User: An arginine on a helix, flanked by histidine, glutamine and tyrosine, marks this site on a phage integrase N-terminal SAM-like domain-containing protein from Enterocloster clostridioformis. The binder is an antibody Fv, numbered sequentially along each chain.

Target: MTEEYINQFQSYLRNEEKAKATISKYLHDVKEMLVFIESMDLNKESLMEYRKHLSRQYKPQTVNGKLSAINAFLKFRDLLELPV

Starting Fv: VH: DVQLQESGPSLVKPSQTLSLTCSVTGDSVSSDLWSWIRKFPGNRLEYMGYVSFSGSTAYNPSLKSRISITRDTSKNQYYLDLNSVTTEDTATYYCANYYLDYWGQGTLVTVSA VL: DIVLTQSPATLSVTPGNSVSLSCRASQSIDDRLHWYQQKSHESPRLLIKAADILESGIPSRFSGSGSGTDFTLSINSVETEDFGMYFCQQFYGNLYTFGGGTKLEIK

Backbone model:
Amino acid sequence: MTEEYINQFQSYLRNEEKAKATISKYLHDVKEMLVFIESMDLNKESLMEYRKHLSRQYKPQTVNGKLSAINAFLKFRDLLELPV
Amino acid sequence: DVQLQESGPSLVKPSQTLSLTCSVTGDSVSSDLWSWIRKFPGNRLEYMGYVSFSGSTAYNPSLKSRISITRDTSKNQYYLDLNSVTTEDTATYYCANYYLDYWGQGTLVTVSA
Amino acid sequence: DIVLTQSPATLSVTPGNSVSLSCRASQSIDDRLHWYQQKSHESPRLLIKAADILESGIPSRFSGSGSGTDFTLSINSVETEDFGMYFCQQFYGNLYTFGGGTKLEIK
């Protein structure tokens, strides 16, 4: 299921006309998040914990870049009308 | 103020299971991710794996068929089980959080017949 | 796996002098490298995060630099409490790996 969902996100990014390198980066960053959270149970609380996790590991500019990928994924999920 | 403490046997025979406990104080085991690391004679460090918020795990592929990391949130502890040990598993074993900024004191485990 | 090669294996220094320790990665790891100090009979202590961020509570005489494959830990004006082992550690891949260490000892 995760691989199929990631393939759908990739198609979404292509339809948004993102550059190939941007798509690759966003897929990587979202996969990292999904491993960390270990479910599709994305909500305000789990996202706050993930932001804290990123801030403990990475420089601010890197955190911002990863959050951009996550925001794109959340928009994709809203277009699929999944609960958030 | 987070403190980690390893406990378990200091001597294990070949082919047995090495079992260690990490006791956590100053934080809840459910609020972070927790690691096991070992240091071999000669100062080589090896990351063994972690247990996550949900109890899911990730393991060093070199150990994947032999290692188990579990936790007990009611005791505020997490555990290492390493099956089928050999003398090459002799090392100082550390518990640490995932970010490796909090470490236990380490416990030497010798595997000897 | 990402191999980290530290050099030199041993570095002898007179207190007051400055030193640099090298860590080289087998592939680019961007800035995803930490530095640790381990003194005798102690656990490792995090010094530098993400190549160049000084950890809270670590003296300012420690600094880190580098990205990609070549990383350096610098100690300006070594003090007697600085002797011990130094390890680099990558967090680029799914599996953390450590360098083989550099022993800093009194000359």
């Amino acid at each position: 299921m995760t691989e199929e969902y990631i393939n759908q996100f990739q198609s979404y990014l292509r339809n948004e006309e993102k550059a190939k390198a941007t798509i690759s980066k966003y897929l990587h960053d979202v996969k990292e998040m999904l491993v960390f959270i270990e479910s599709m149970d994305l909500n305000k609380e789990s996202l706050m914990e993930y932001r804290k996790h990123l801030s403990r590991q990475y420089k601010p500019q890197t955190v911002n870049g990863k959050l951009s990928a996550i925001n794109a994924f959340l928009k994709f999920r809203d277009l699929l009308e999944l609960p958030v | 103020d987070v403190q980690l403490q390893e406990s378990g046997p200091s001597l294990v025979k070949p082919s047995q299971t090495l079992s260690l406990t990490c006791s956590v104080t100053g934080d809840s085991v459910s609020s972070d991710l927790w690691s096991w690391i070992r240091k071999f004679p000669g100062n080589r460090l090896e990351y063994m794996g972690y247990v996550s918020f949900s109890g899911s795990t990730a393991y060093n592929p070199s150990l994947k068929s032999r290692i188990s990391i579990t936790r007990d949130t009611s005791k505020n502890q997490y555990y290492l089980d390493l099956n089928s040990v050999t003398t090459e598993d002799t090392a100082t074993y550390y518990c640490a959080n995932y970010y490796l900024d909090y470490w236990g004191q380490g416990t030497l485990v010798t595997v000897s017949a | 796996d990402i191999v980290l090669t530290q050099s030199p294996a041993t570095l002898s220094v007179t207190p007051g002098n400055s030193v640099s320790l090298s860590c080289r990665a087998s592939q680019s790891i961007d800035d995803r490298l930490h530095w640790y100090q381990q003194k005798s009979h102690e656990s490792p202590r995090l010094l530098i995060k993400a190549a160049d961020i000084l950890e809270s509570g670590i003296p300012s005489r420690f600094s880190g630099s580098g990205s990609g494959t070549d990383f350096t830990l610098s100690i300006n004006s070594v003090e007697t409490e600085d002797f011990g082992m130094y390890f680099c550690q990558q967090f680029y891949g799914n599996l953390y790996t450590f360098g083989g260490g550099t022993k800093l000892e009194i000359k």

How does the Fv sit?

Expert: Heavy-chain D32 and D101 form salt bridges with that arginine, target R56, while light-chain D31 and D52 pair with target K59. Aromatic side chains cover target F36, H53, Q57 and Y58. These structures and all outcomes are model predictions, so experiments might show otherwise. Each trial is compared with the template, the best design so far.

User: Light-chain K49, in the framework, grazes target R56. Briefly: K49E and binding?

Expert: The change is predicted to impair it. The variant cannot be placed reliably on the target, so no contacts explain why an acid near arginine fails to help.

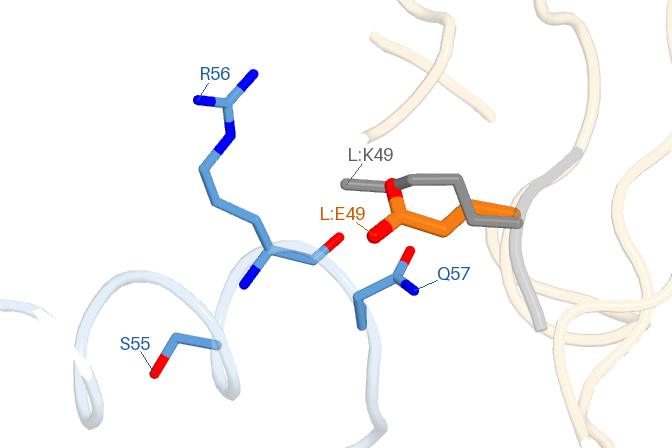
Light-chain K49E, laid onto the earlier pose near target S55, R56 and Q57, with the old side chain gray, the new one orange and target residues blue. In every panel, a dashed line is a polar contact in that particular model; the text goes by what most predictions agree on, which may be fewer bonds.

User: Light-chain D31, in CDR-L1, makes a salt bridge with target K59. How does D31E fare against the template?

Expert: It fares worse in the prediction, and its position on the target is uncertain. Glutamate keeps the charge, so its extra length may fit this arrangement poorly.

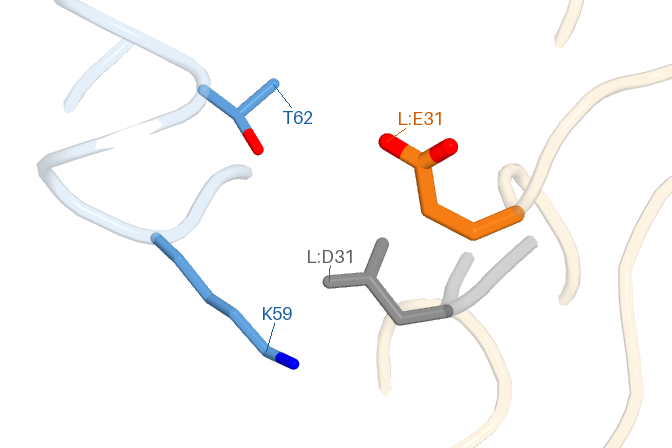
Light-chain D31E near target K59 and T62.

User: Heavy-chain D32 pairs with target R56, while light-chain D31 pairs with target K59 and light-chain I53 rests against it. Would heavy-chain D32G with light-chain D31E/I53T hurt binding?

Expert: No, it should help, according to the prediction, and this becomes the template. The pose shifts. Heavy-chain G32 hydrogen-bonds through its backbone to target E49, while light-chain E31 and T53 only brush K59. Heavy-chain F53 leaves target F36 for E45 and S46, and heavy-chain S52 meets M40. Removing an acid may ease the approach to E49, but no single change can take the credit.

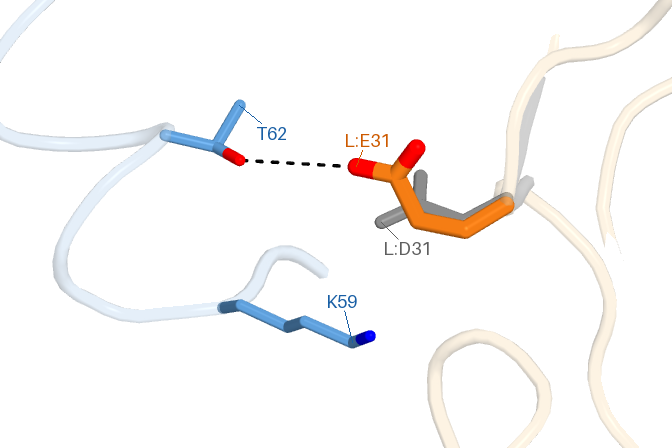
Light-chain D31E near target K59 and T62, with the old binder laid onto the new pose.

User: Light-chain R32 now bridges to target E32, hydrogen-bonds to and lies against Y58, and sits near K66. Briefly: R32V and binding?

Expert: Predicted binding improves, and the change is carried forward. Valine keeps only the contact with Y58. Target R56 gains hydrogen bonds from light-chain Y36 and the backbone of heavy-chain Y99, though it loses others, including its salt bridge with heavy-chain D101. Relief from repulsion by K66 may outweigh the lost polar contacts.

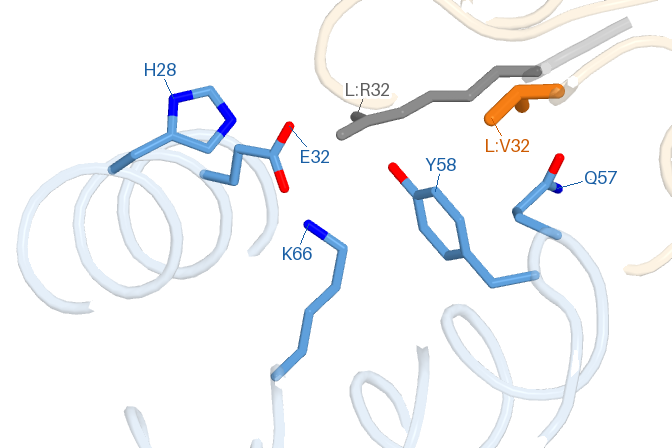
Light-chain R32V among target H28, E32, Q57, Y58 and K66.

User: Light-chain Y92, in CDR-L3, has no consistent contact with the target. How does Y92K compare?

Expert: It is predicted to fare far worse, with no dependable placement. The contacts leave this unexplained, though the tyrosine may support the shape of its loop.

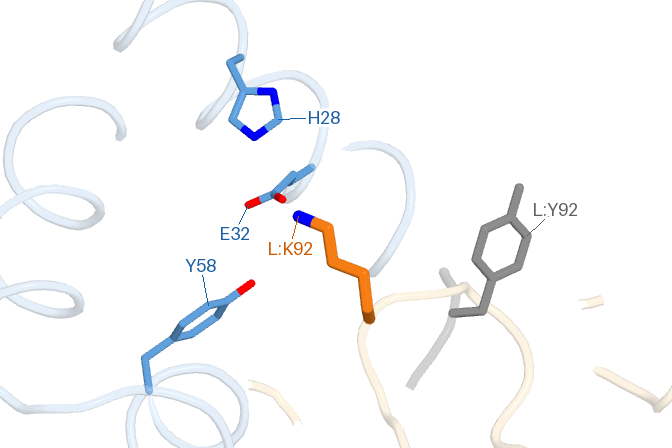
Light-chain Y92K, laid onto the earlier pose near target H28, E32 and Y58.

User: Heavy-chain S52 touches target M40, heavy-chain S56 touches S39 and hydrogen-bonds to its backbone, and heavy-chain Y98 leans on F36. Would S52K/S56N/Y98H hurt?

Expert: Yes, it's predicted to hurt badly, and no clear binding arrangement emerges. Larger residues may crowd the serines' sites, or histidine may cover F36 less well, but these effects cannot be separated.

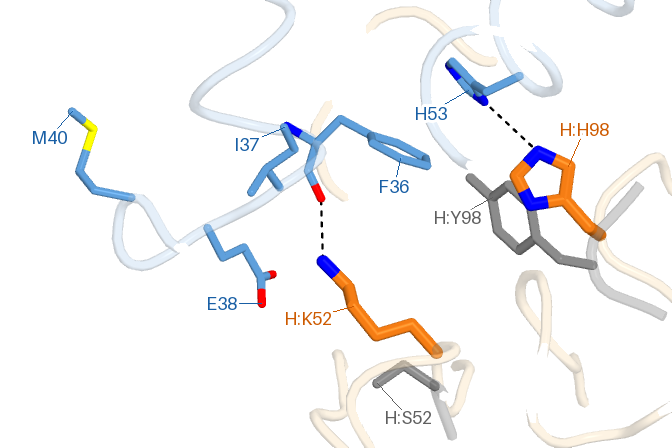
Heavy-chain S52K and Y98H near target F36, I37, E38, M40 and H53.

User: Heavy-chain L33 sits against target M40 and E49, light-chain V32 against Y58, and light-chain T53 skims K59. Briefly: heavy-chain L33F with light-chain V32R/T53E, and binding?

Expert: Together they severely impair predicted binding, leaving the pose unresolved. Restoring arginine undoes an earlier gain and may revive the repulsion from target K66, although either other change could contribute.

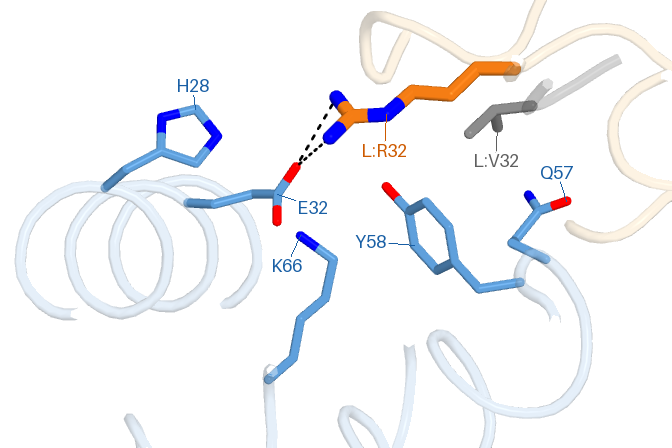
Light-chain V32R among target H28, E32, Q57, Y58 and K66.

User: Heavy-chain Y98, in CDR-H3, lies against target F36. How does Y98D alone fare?

Expert: Far worse, by the prediction, and without a trustworthy pose. Aspartate is short and charged, probably a poor substitute for a broad ring beside phenylalanine, especially with target E49 nearby.

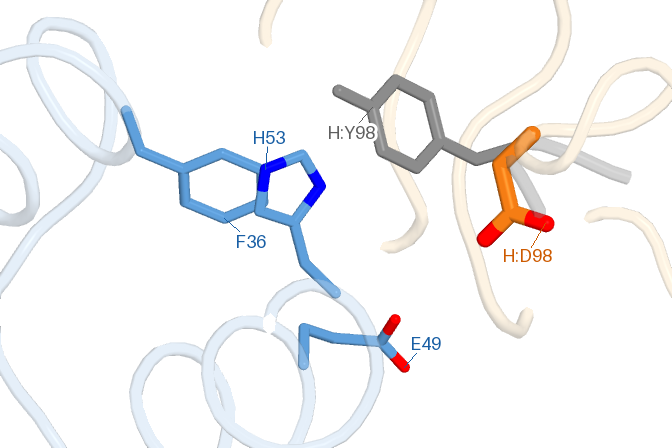
Heavy-chain Y98D near target F36, E49 and H53.

User: Heavy-chain D101 makes only glancing contact with target R56 in this template. Would D101W hurt?

Expert: Yes, a large loss is predicted, and the Fv finds no convincing position. Tryptophan removes a charge that complements R56 and may be too bulky for the base of CDR-H3.

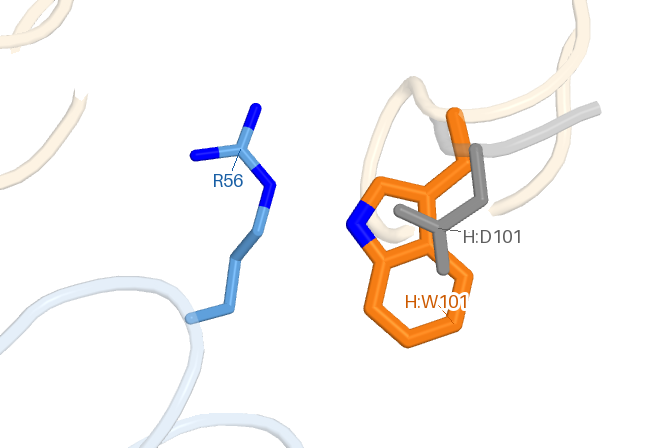
Heavy-chain D101W beside target R56.

User: Light-chain G93 just reaches target V35. Briefly: G93W and binding?

Expert: It impairs binding in the model. Tryptophan spreads over target K31, E32 and V35, and heavy-chain D101 regains its bridge to R56. However, R56 loses its hydrogen bonds with heavy-chain Y99 and light-chain Y36. Extra contact at the edge apparently fails to repay the disturbance elsewhere.

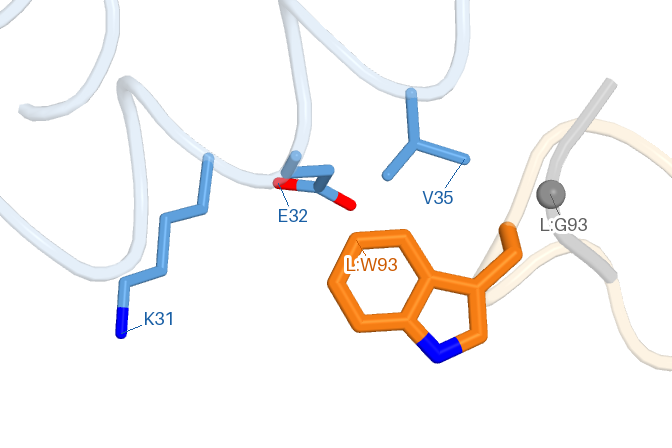
Light-chain G93W with target K31, E32 and V35.

User: Light-chain Y96 lightly touches target Q57. How does Y96S compare with the template?

Expert: It is expected to fare much worse. Serine has no lasting target contact. Despite some polar gains, heavy-chain L33 loses target M40, light-chain K49 loses the S55 backbone, and light-chain A50 loses K59. Such scattered losses suggest that the ring helps hold the two chains in register.

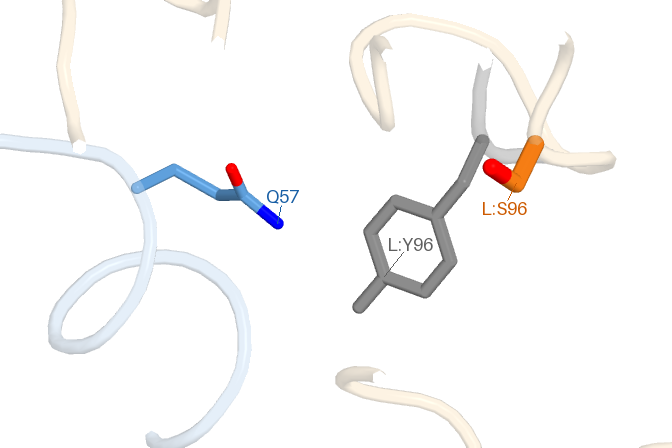
Light-chain Y96S near target Q57.

User: Heavy-chain L100 sits at the fringe of target R56. Would L100E hurt?

Expert: Yes, it's predicted to hurt. Glutamate still only grazes R56 and forms no salt bridge. The contacts offer no explanation, but this position may need a hydrophobic residue to support CDR-H3.

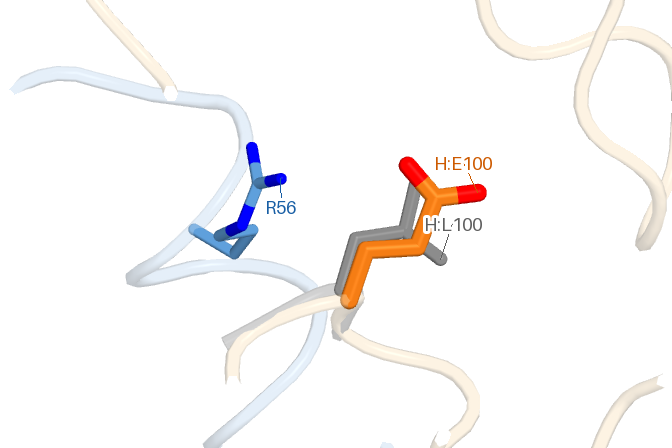
Heavy-chain L100E near target R56.

User: Heavy-chain Y98 touches target F36. Heavy-chain Y99 hydrogen-bonds with E49 and R56 and lies along K52, H53 and R56. Light-chain F91 covers H53, Q57 and Y58. Briefly: heavy-chain Y98L/Y99G with light-chain F91W, and binding?

Expert: Predicted binding drops sharply. L98 still meets target F36, and W91 reaches F36 but gives up Y58. G99 retains only a faint touch on R56. Losing tyrosine's ring and hydroxyl is a plausible cause, though this trial does not isolate it.

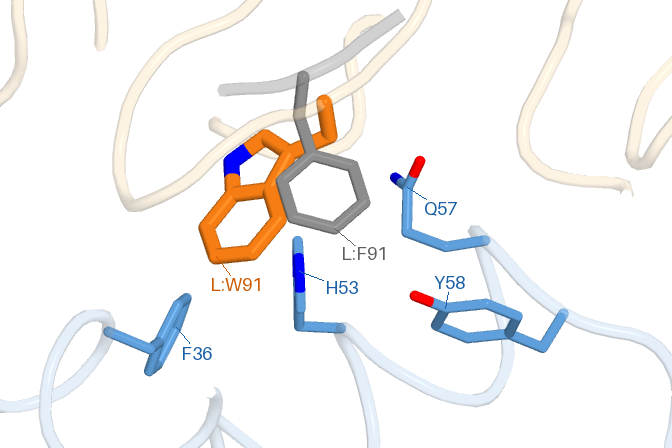
Light-chain F91W with target F36, H53, Q57 and Y58.

User: Heavy-chain G32 hydrogen-bonds through its backbone to target E49. How does G32Y fare?

Expert: The prediction is far worse, with no settled pose. That close backbone approach probably leaves little room for a ring, or needs glycine's flexibility.

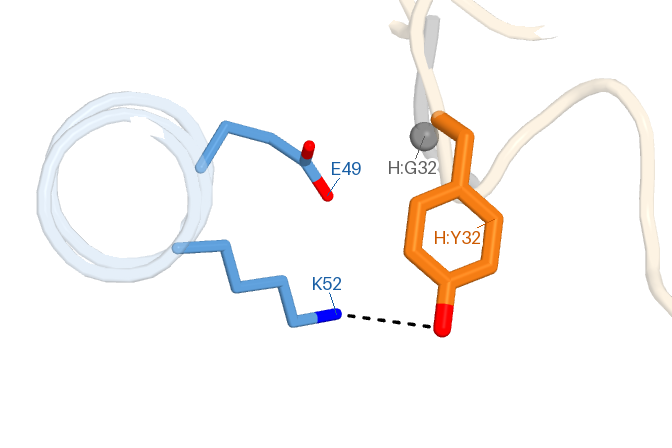
Heavy-chain G32Y near target E49 and K52.

User: Heavy-chain L100 still only skirts target R56. Would L100F hurt?

Expert: No, it is predicted to help, and it joins the template. Phenylalanine has no stable target contact itself, but neighbouring D101 recovers its salt bridge with R56 as light-chain Y36 loses its hydrogen bond there. That bridge also returns in poorer variants, so it cannot be the whole explanation. Better hydrophobic support within the Fv would fit both this result and L100E.

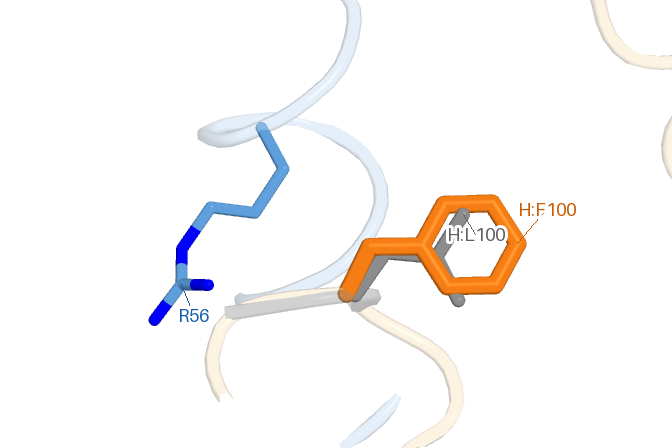
Heavy-chain L100F near target R56.

User: Heavy-chain Y50 brushes target F36 and M40. Briefly: Y50L and binding?

Expert: It greatly impairs modelled binding. Leucine makes no persistent target contact. Light-chain V32 gains target Q57, but the contacts with M40, the S55 backbone and K59 that disappear with light-chain Y96S disappear here too. This ring may likewise brace the binding surface.

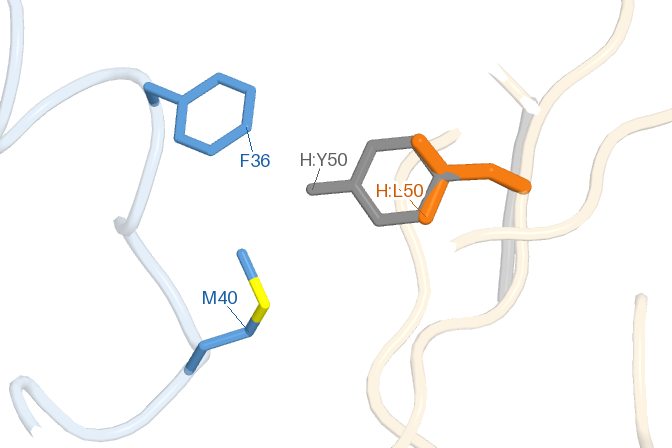
Heavy-chain Y50L near target F36 and M40.

User: Which design is best overall?

Expert: The one carrying heavy-chain D32G/L100F and light-chain D31E/R32V/I53T. Its predicted binding is far better than the starting design's, with moderate confidence in the interface.

Final Fv: VH: DVQLQESGPSLVKPSQTLSLTCSVTGDSVSSGLWSWIRKFPGNRLEYMGYVSFSGSTAYNPSLKSRISITRDTSKNQYYLDLNSVTTEDTATYYCANYYFDYWGQGTLVTVSA VL: DIVLTQSPATLSVTPGNSVSLSCRASQSIDEVLHWYQQKSHESPRLLIKAADTLESGIPSRFSGSGSGTDFTLSINSVETEDFGMYFCQQFYGNLYTFGGGTKLEIK

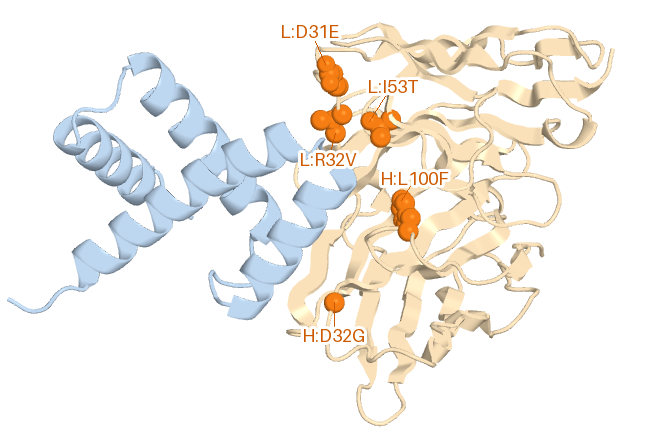
The whole final complex, with the target pale blue, the binder pale orange and side chains that differ from the start as orange spheres.

User: What does this target want from a binder?

Expert: The predictions favor aromatic coverage of its helical face: heavy-chain Y98 on target F36, heavy-chain Y99 along K52, H53 and R56 while hydrogen-bonding to E49, and light-chain F91 over H53, Q57 and Y58. Heavy-chain L33 and F53 cover target M40 and E49, with small serines at heavy-chain 52 and 56 beside M40 and S39.

Acids meet the target's basic residues, with heavy-chain D101 at R56 and light-chain E31 and D52 at K59, although E31 is unfavorable when introduced alone. Glycine suits heavy-chain 32 beside target E49, and valine suits light-chain 32 beside Y58. Behind the contacts, the predictions favor rings at heavy-chain 50 and 100 and light-chain 92 and 96.

They argue against trimming those rings, adding bulk at heavy-chain 32 or 101 or light-chain 93, and placing a positive charge near target K66. They also disfavor acids at heavy-chain 98 or 100 or light-chain 49, even though the last two lie close to target R56.